User: The target is the co-chaperone DjlA N-terminal domain-containing protein from Alphaproteobacteria.

Target sequence: MFNALRDFMRQIGNKPETHRYSDDDKRLALAALLVHCTAIDGVVDEVERDKLRVLLADEFALAGDELETLISEAIAADNEAVDLYRFTSVLTRNLPAEDRVHVVEKLWEIVFADGKVHEFEDNLVWRIAELLGVARHDRLAMKFSVAKRQGMNKTQD

Starting minibinder: SEEERARFLERRLRALLRRAREIREADPDGSDPLSRLRLAAIRVQMALHIARFSRRFGPEAAERVVERVRAQ

A model of the two together, with the target as the first chain:
């Protein structure tokens, strides 16, 4: 049976939540969104894992076993999630608007990591940005900013 | 393998379709803006899963998986 039944049983058996979300919950949600943008077929190969390592290490100042644990947990969470709303709702409820723009920037970073533009990944980031409540102009600004940075780092475009 | 990825695609598409149905049943008039955004995101998720599978294994293989999902 899906996690939906387990979550419902957990909700019934738990006292009212005494806390909303920890920094770990937000970190896991961002990591899971990054996983979804790179590895949607349930398997993360080493190329995709390296992209995740770079972004997550920089974003959260992680290394070694802690970083690998986060990546593994994010992959598991992405495999169990039914739709993106599970992750975007955590971020929307717990981050101010400017930090949600930063999330969209990170999503563009992983999508453009190899310097290529992929139409379906572009569409996915747009829909995630909508669920995060990020304004259209910020979506475009972050897309162009990241694309320029990725292009400026390549010697042969 | 292709078979493993096909089973993942099929499982994910069925789960996304089930979620879409639940969202529609909870908002049958389509009046909630959040419900509409979630449904739009689900459609893009399905398209992306199919496109990545098709890019890796060819459009004929992707069509076979989609047909199995649609048949149910």
């Amino acid at each position: 049976m899906f996690n939906a039944l387990r979550d419902f049983m957990r909700q019934i058996g738990n006292k009212p939540e005494t806390h909303r979300y920890s920094d770990d919950d937000k970190r896991l949600a961002l990591a899971a969104l990054l996983v979804h943008c790179t590895a949607i077929d349930g398997v993360v190969d080493e190329v995709e894992r390296d992209k995740l390592r770079v972004l997550l290490a920089d974003e959260f100042a992680l290394a070694g076993d802690e970083l690998e644990t986060l990546i593994s947990e994010a992959i598991a969470a992405d495999n169990e999630a039914v739709d993106l709303y599970r992750f975007t709702s955590v971020l929307t409820r717990n981050l101010p608007a400017e930090d949600r723009v930063h999330v969209v920037e990170k999503l563009w970073e992983i999508v453009f990591a190899d310097g290529k533009v992929h139409e379906f990944e572009d569409n996915l980031v747009w829909r995630i940005a909508e669920l995060l409540g990020v304004a259209r102009h910020d979506r475009l600004a972050m897309k162009f900013s990241v694309a320029k940075r990725q292009g400026m780092n390549k010697t042969q475009d | 393998s292709e078979e493993e990825r096909a089973r993942f695609l099929e499982r994910r598409l069925r789960a996304l379709l089930r979620r879409a149905r639940e969202i529609r049943e909870a908002d049958p008039d389509g009046s909630d803006p959040l419900s509409r955004l979630r449904l739009a995101a689900i459609r893009v998720q399905m398209a992306l899963h199919i496109a990545r599978f098709s890019r890796r294994f060819g459009p004929e293989a992707a069509e076979r998986v989609v047909e199995r999902v649609r048949a149910q």

All structures and outcomes here are computer predictions, with nothing measured in a lab.

What does R19->Y/A40->Y/V44->F do? Binder R19, on helix 1, touches target V82 and D83. On helix 2, A40 meets target R127, and V44 meets target N123, L124 and R127.

Expert: This mutant underperforms the start by far in silico, with no reliable placement on the target. The aromatic rings may crowd the interface, but no single mutation can be blamed.

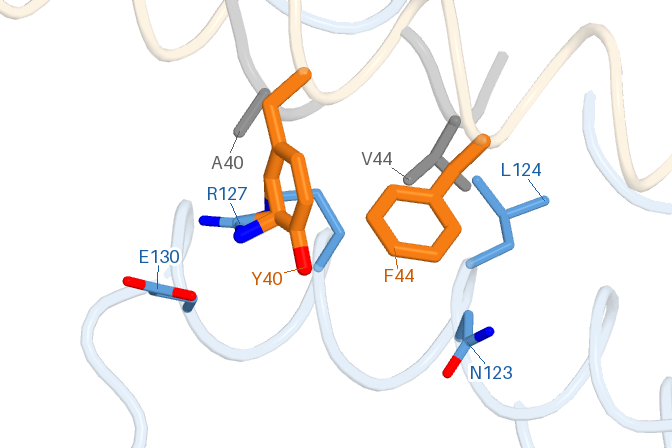
V44->F and A40->Y near target N123, L124, R127 and E130, with old side chains gray, new ones orange and target residues blue. The close-ups each come from a single predicted structure, whose polar contacts are dashed; a bond that most other predictions lack is treated as absent in the text.

User: What about R55->Y on helix 2, where the arginine grazes target F120 and E121?

Expert: The predicted effect is strongly negative, and the binder's position becomes uncertain. Such light contacts hardly explain this, though a positive charge may be useful near the acidic target.

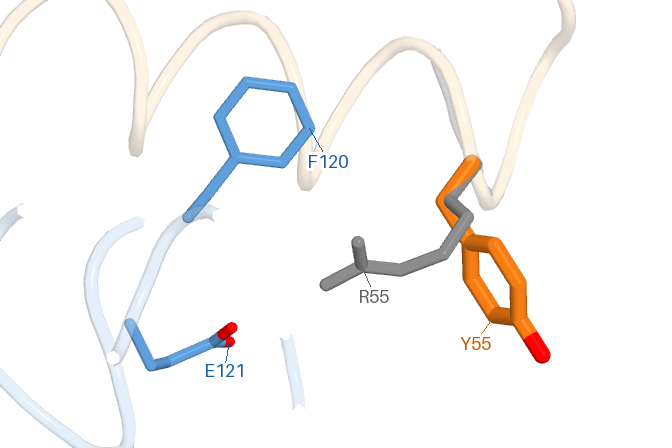
R55->Y, overlaid on the earlier pose, beside target F120 and E121.

User: Binder L37, on helix 2, rests against target E130. How does L37->A fare?

Expert: It outperforms the start in silico and becomes the best design so far. Alanine still touches target E130, so the gain may come from having less greasy bulk beside a charged group.

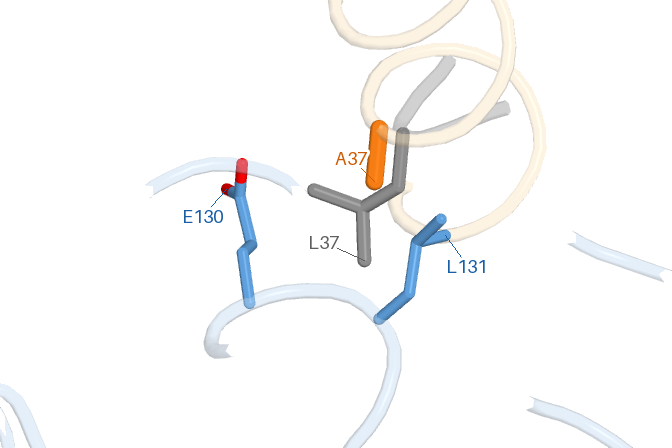
L37->A with target E130 and L131.

User: And Q45->D? This helix 2 glutamine lies against target L84.

Expert: The predicted effect is positive, and the mutation is kept alongside A37. Aspartate contacts target H36 and hydrogen-bonds to it. Its short carboxylate side chain probably makes a well-placed acceptor for the histidine ring.

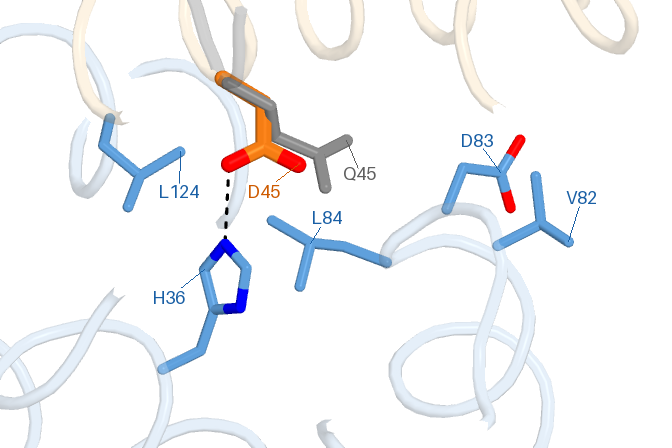
Q45->D among target H36, D83, L84 and L124.

User: What happens with A51->W on helix 2, where alanine touches target F120?

Expert: The predicted effect is neutral, so alanine stays. Tryptophan reaches target H118 as well as F120, but target E121 loses its contact with binder L48 and its salt bridge with binder R55. The gains and losses may cancel.

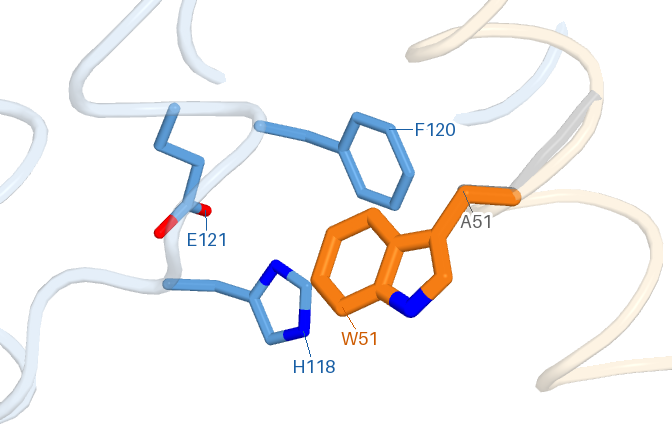
A51->W beside target H118, F120 and E121.

User: On helix 1, binder R12 hydrogen-bonds to the backbone of target D78 and A81. What does R12->L do?

Expert: It underperforms the best design so far by a wide margin in silico, and no dependable complex emerges. Leucine's side chain cannot donate hydrogen bonds, so helix 1 probably loses an anchor.

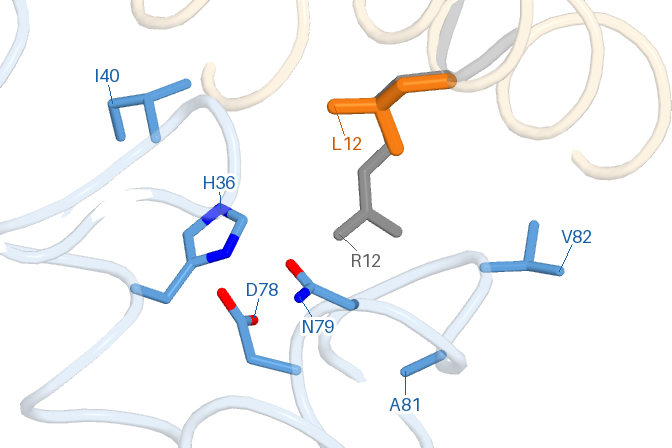
R12->L, overlaid on the earlier pose, near target D78, N79, A81 and V82.

User: How about R5->F/F8->M/D45->P? On helix 1, R5 touches target D41 and V43, and F8 touches target D41. Binder D45 hydrogen-bonds to target H36.

Expert: The predicted effect is sharply negative, with no trustworthy docking. Proline would remove that hydrogen bond and could distort helix 2, but its share cannot be separated from that of the helix 1 mutations.

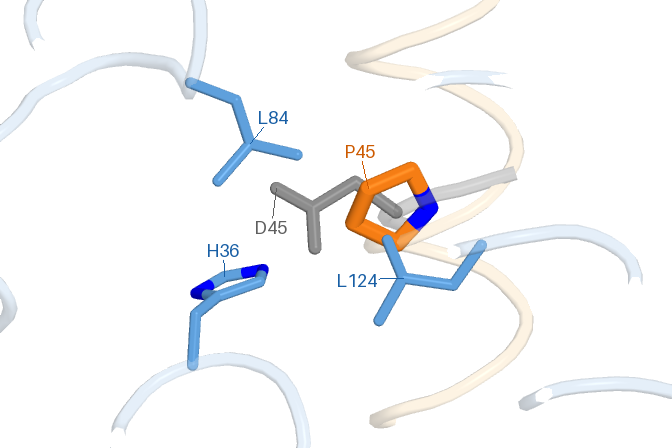
D45->P with target H36, L84 and L124.

User: What of R19->V/L34->W/R38->Y? Both binder arginines form salt bridges with target D83. R19 also touches target V82, while L34 and R38, on helix 2, lean on target Y85.

Expert: In silico, this mutant underperforms heavily. V19 only brushes target V82, W34 shifts to target L131, and Y38 meets target Y85 and L131. Binder I42 also leaves target D83, and binder R52 loses its hydrogen bond to the target C37 backbone. Stripping D83 of its charged partners is a plausible cause, though no mutation is isolated.

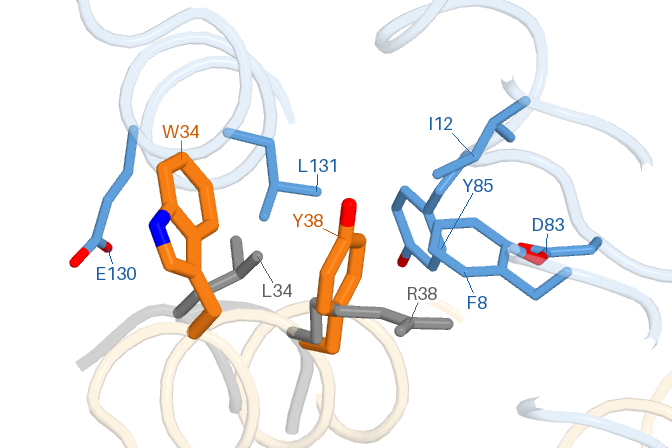
R38->Y and L34->W near target D83, Y85, E130 and L131.

User: What does F8->Y/A40->R/A51->W give? Binder F8 touches target D41, A40 skims target R127, and A51 touches target F120.

Expert: It outperforms the best design so far in silico, and all three mutations carry forward. Y8 lies against target D41 and G42 and hydrogen-bonds to target N79. R40 forms a salt bridge with target E130, despite resting against the like-charged target R127. W51 covers target H118 and F120, again costing binder L48 and R55 their contacts with target E121. Since A51->W alone is neutral, the new polar contacts may supply the gain, separately or together.

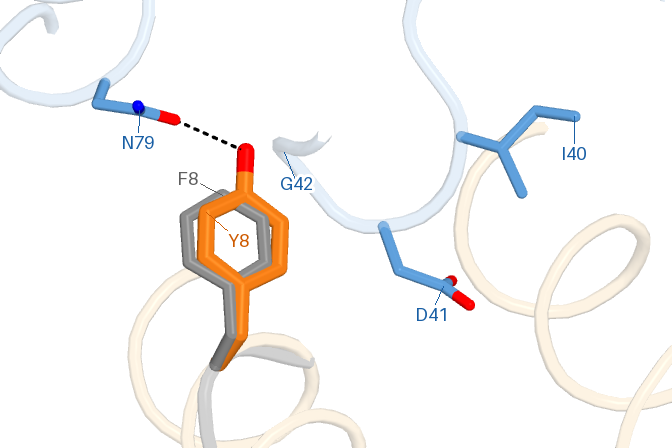
F8->Y beside target I40, D41, G42 and N79.

User: Binder A41, on helix 2, touches target L131. What follows from A41->E?

Expert: A large negative predicted effect. Glutamate presses against target L84, R127 and L131 and comes close to target D83. Charge repulsion and partial burial of a carboxylate among leucines are the likely costs.

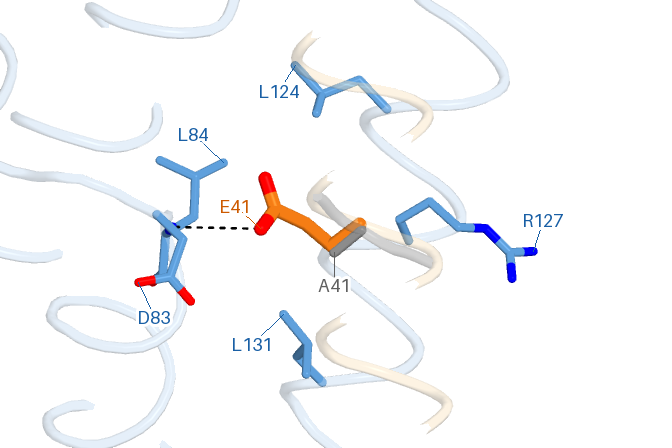
A41->E among target D83, L84, R127 and L131.

User: And W51->L, replacing the ring that lies against target H118 and F120?

Expert: The mutant greatly underperforms in silico. Leucine keeps target F120 but loses H118, suggesting that a broad ring suits this patch better. That is only part of the explanation, since alanine matches tryptophan in an earlier design.

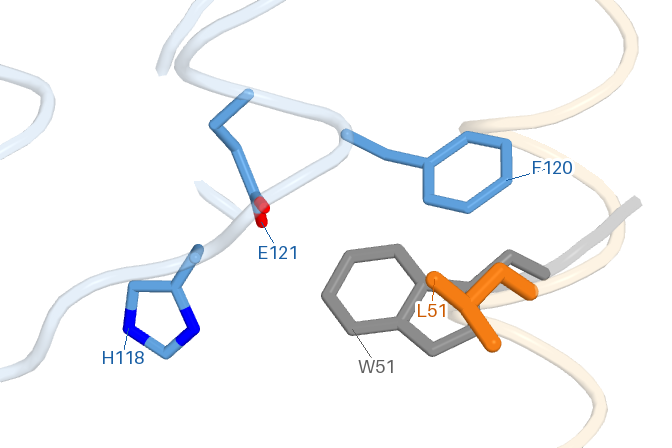
W51->L with target H118, F120 and E121.

User: What about Y8->L/W51->L? Besides that tryptophan, it replaces the tyrosine that touches target D41 and G42 and hydrogen-bonds to target N79.

Expert: The predicted effect is negative. L8 scarcely reaches target D41, L51 touches only target F120, and binder R12 loses a salt bridge to target D78, while binder L48 regains target E121. Lost aromatic contact probably hurts, but the contacts do not clearly show why the drop is smaller than for W51->L alone.

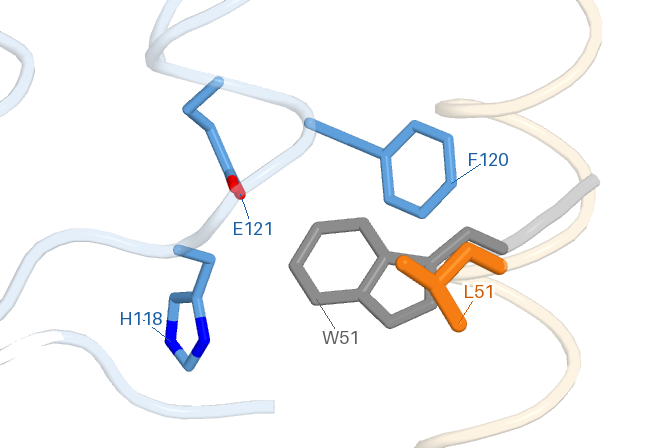
W51->L in the double mutant, near target H118, F120 and E121.

User: How does A41->W fare, at the alanine next to target L131?

Expert: It underperforms severely in silico. Tryptophan touches target D83, L84, L124, R127 and L131, while binder I42 loses target D83. Together with the glutamate result, this suggests that the site has room for only a small side chain.

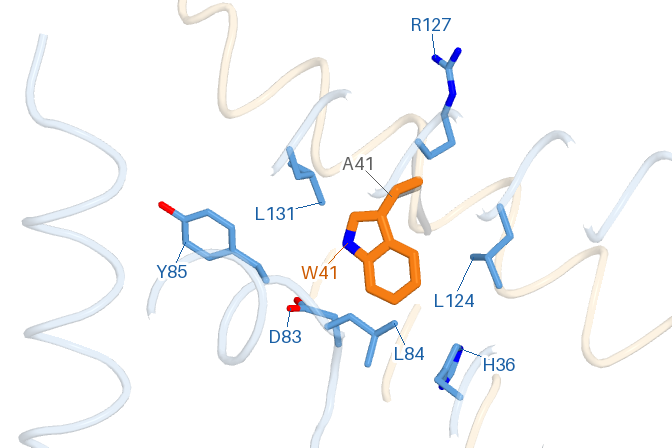
A41->W among target D83, L84, L124, R127 and L131.

User: Binder V44 sits against target N123, L124 and R127. What does V44->A change?

Expert: The mutant is level with the best design so far in silico and is not adopted. Alanine reaches the same residues, and binder L48 regains target E121. Valine's extra methyl groups appear dispensable.

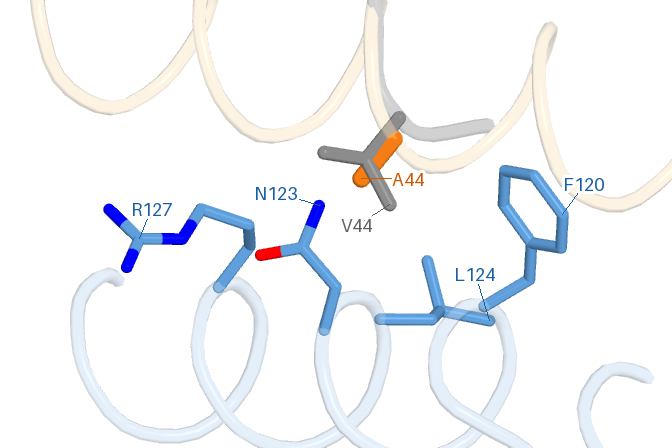
V44->A beside target F120, N123, L124 and R127.

User: And R5->S/V44->A, which also replaces the arginine resting on target D41 and V43?

Expert: The predicted effect is positive, making this the best design so far. S5 hydrogen-bonds to target D41, and A44 keeps valine's partners. Binder Y8 switches its hydrogen bond from target N79 to the G42 backbone. Binder R12 trades its links to target D78 for a hydrogen bond to the V82 backbone, and binder R19 settles against target D83. As V44->A alone is neutral, serine probably drives the gain, perhaps by letting helix 1 reseat.

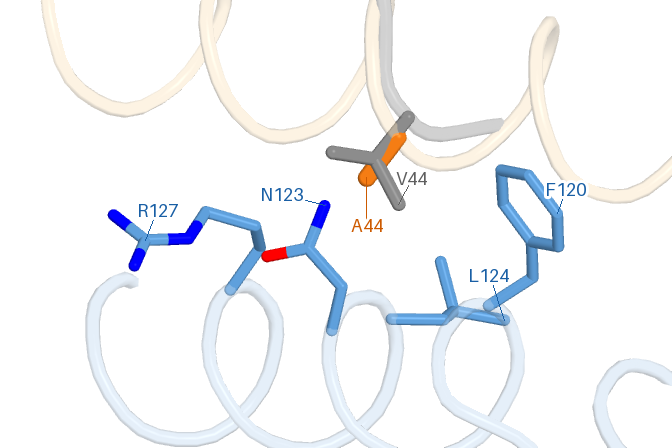
V44->A in the double mutant, with target F120, N123, L124 and R127.

User: What about I23->V/D45->K/L48->Y? I23, on helix 1, grazes target D83. On helix 2, D45 hydrogen-bonds to target H36, and L48 touches target F120 and E121.

Expert: This mutant underperforms by far in silico, with no convincing bound arrangement. Replacing the short acid beside target H36 with a long, positive lysine is a plausible cause, though it is not tested alone.

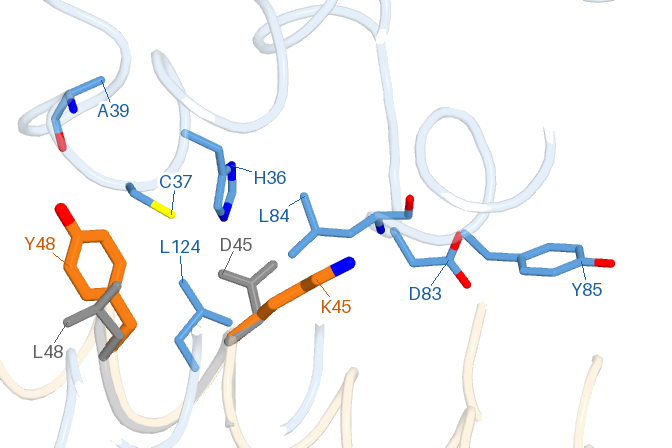
L48->Y and D45->K, overlaid on the earlier pose, near target H36, C37, L84 and L124.

User: What does Y8->H/L48->Y do? It replaces the same leucine, plus the tyrosine on the target's D41 and G42 loop.

Expert: The predicted effect is about nil, and neither mutation is kept. H8 touches only target D41. Y48 meets target E121 and L124 and hydrogen-bonds to the target C37 backbone. Binder H49 and R52 gain hydrogen bonds to target H36 and the T38 backbone, respectively. However, binder R12 loses its bonds to target A81 and V82, and binder A44 loses target L124, so the changes may balance out.

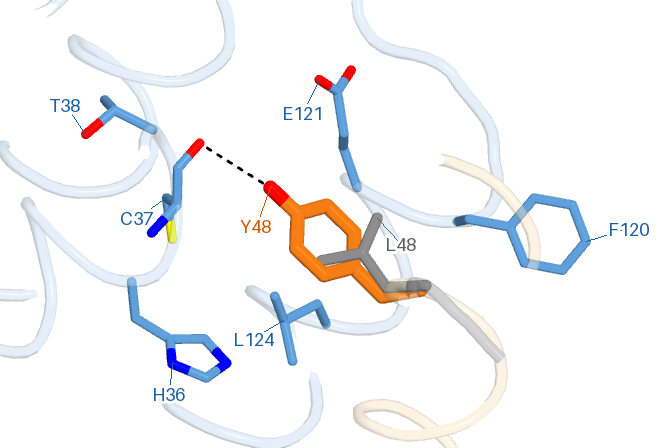
L48->Y among target C37, F120, E121 and L124.

User: Binder R56, on helix 2, touches target I40 and forms a salt bridge with target D41. How does R56->V do?

Expert: It neither outperforms nor underperforms in silico, so arginine stays. Valine makes no consistent contact with the target, which suggests that this salt bridge contributes little.

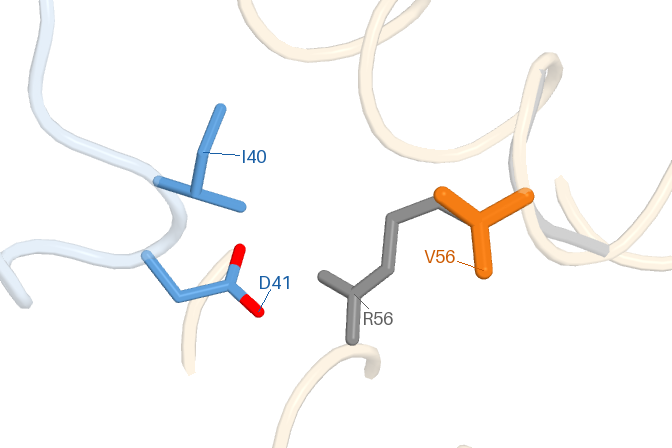
R56->V near target I40 and D41.

User: And L34->I, where the helix 2 leucine leans on target Y85?

Expert: The predicted effect is neutral, and leucine remains. Isoleucine also touches target Y85, and its similar size and hydrophobicity probably let it do the same job.

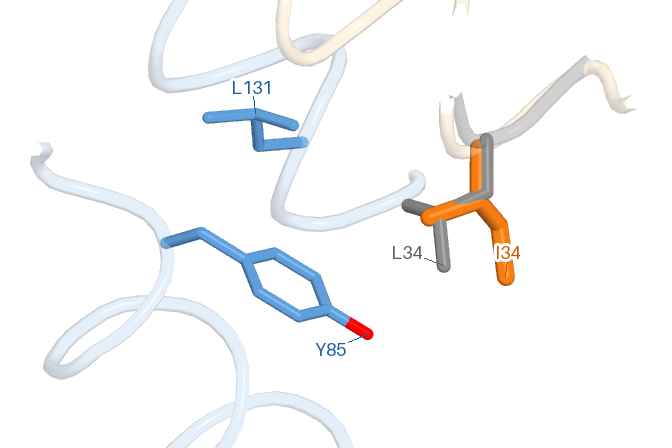
L34->I with target Y85 and L131.

User: Which design is best overall?

Expert: The one carrying R5->S/F8->Y/L37->A/A40->R/V44->A/Q45->D/A51->W. It far outperforms the start in silico, and its interface is predicted with confidence.

Final sequence: SEEESARYLERRLRALLRRAREIREADPDGSDPLSRARLRAIRADMALHIWRFSRRFGPEAAERVVERVRAQ

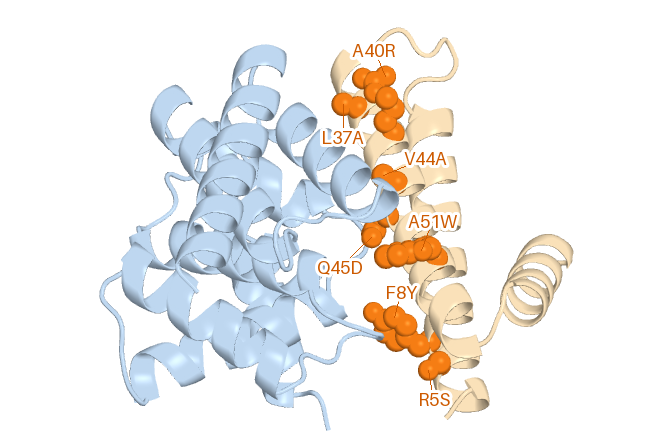
The final complex, with the target pale blue, the binder pale orange and side chains that differ from the start as orange spheres.

User: What does this target want from a binder?

Expert: On binder helix 1, the predictions favor hydrogen-bond donors facing the target's loops: serine at 5 for target D41, tyrosine at 8 for target G42, and especially arginine at 12 for the backbone of target A81 and V82. They also favor keeping binder R19 and R38 around target D83, although these are only changed together.

On helix 2, they favor aspartate at 45 for target H36, alanine at 37 and 41 beside target E130 and L131, and alanine or valine at 44. Tryptophan is preferred to leucine at 51, against target H118 and F120. Binder R40 pairs with target E130 and binder R52 with target E121, but neither is tested alone. Binder positions 34, 48 and 56 allow some variation.

The predictions argue against bulk or negative charge at binder position 41, leucine at 12 and tyrosine at 55. They also disfavor the combinations that put proline or lysine at 45, or aromatic rings at 19, 40 and 44 together.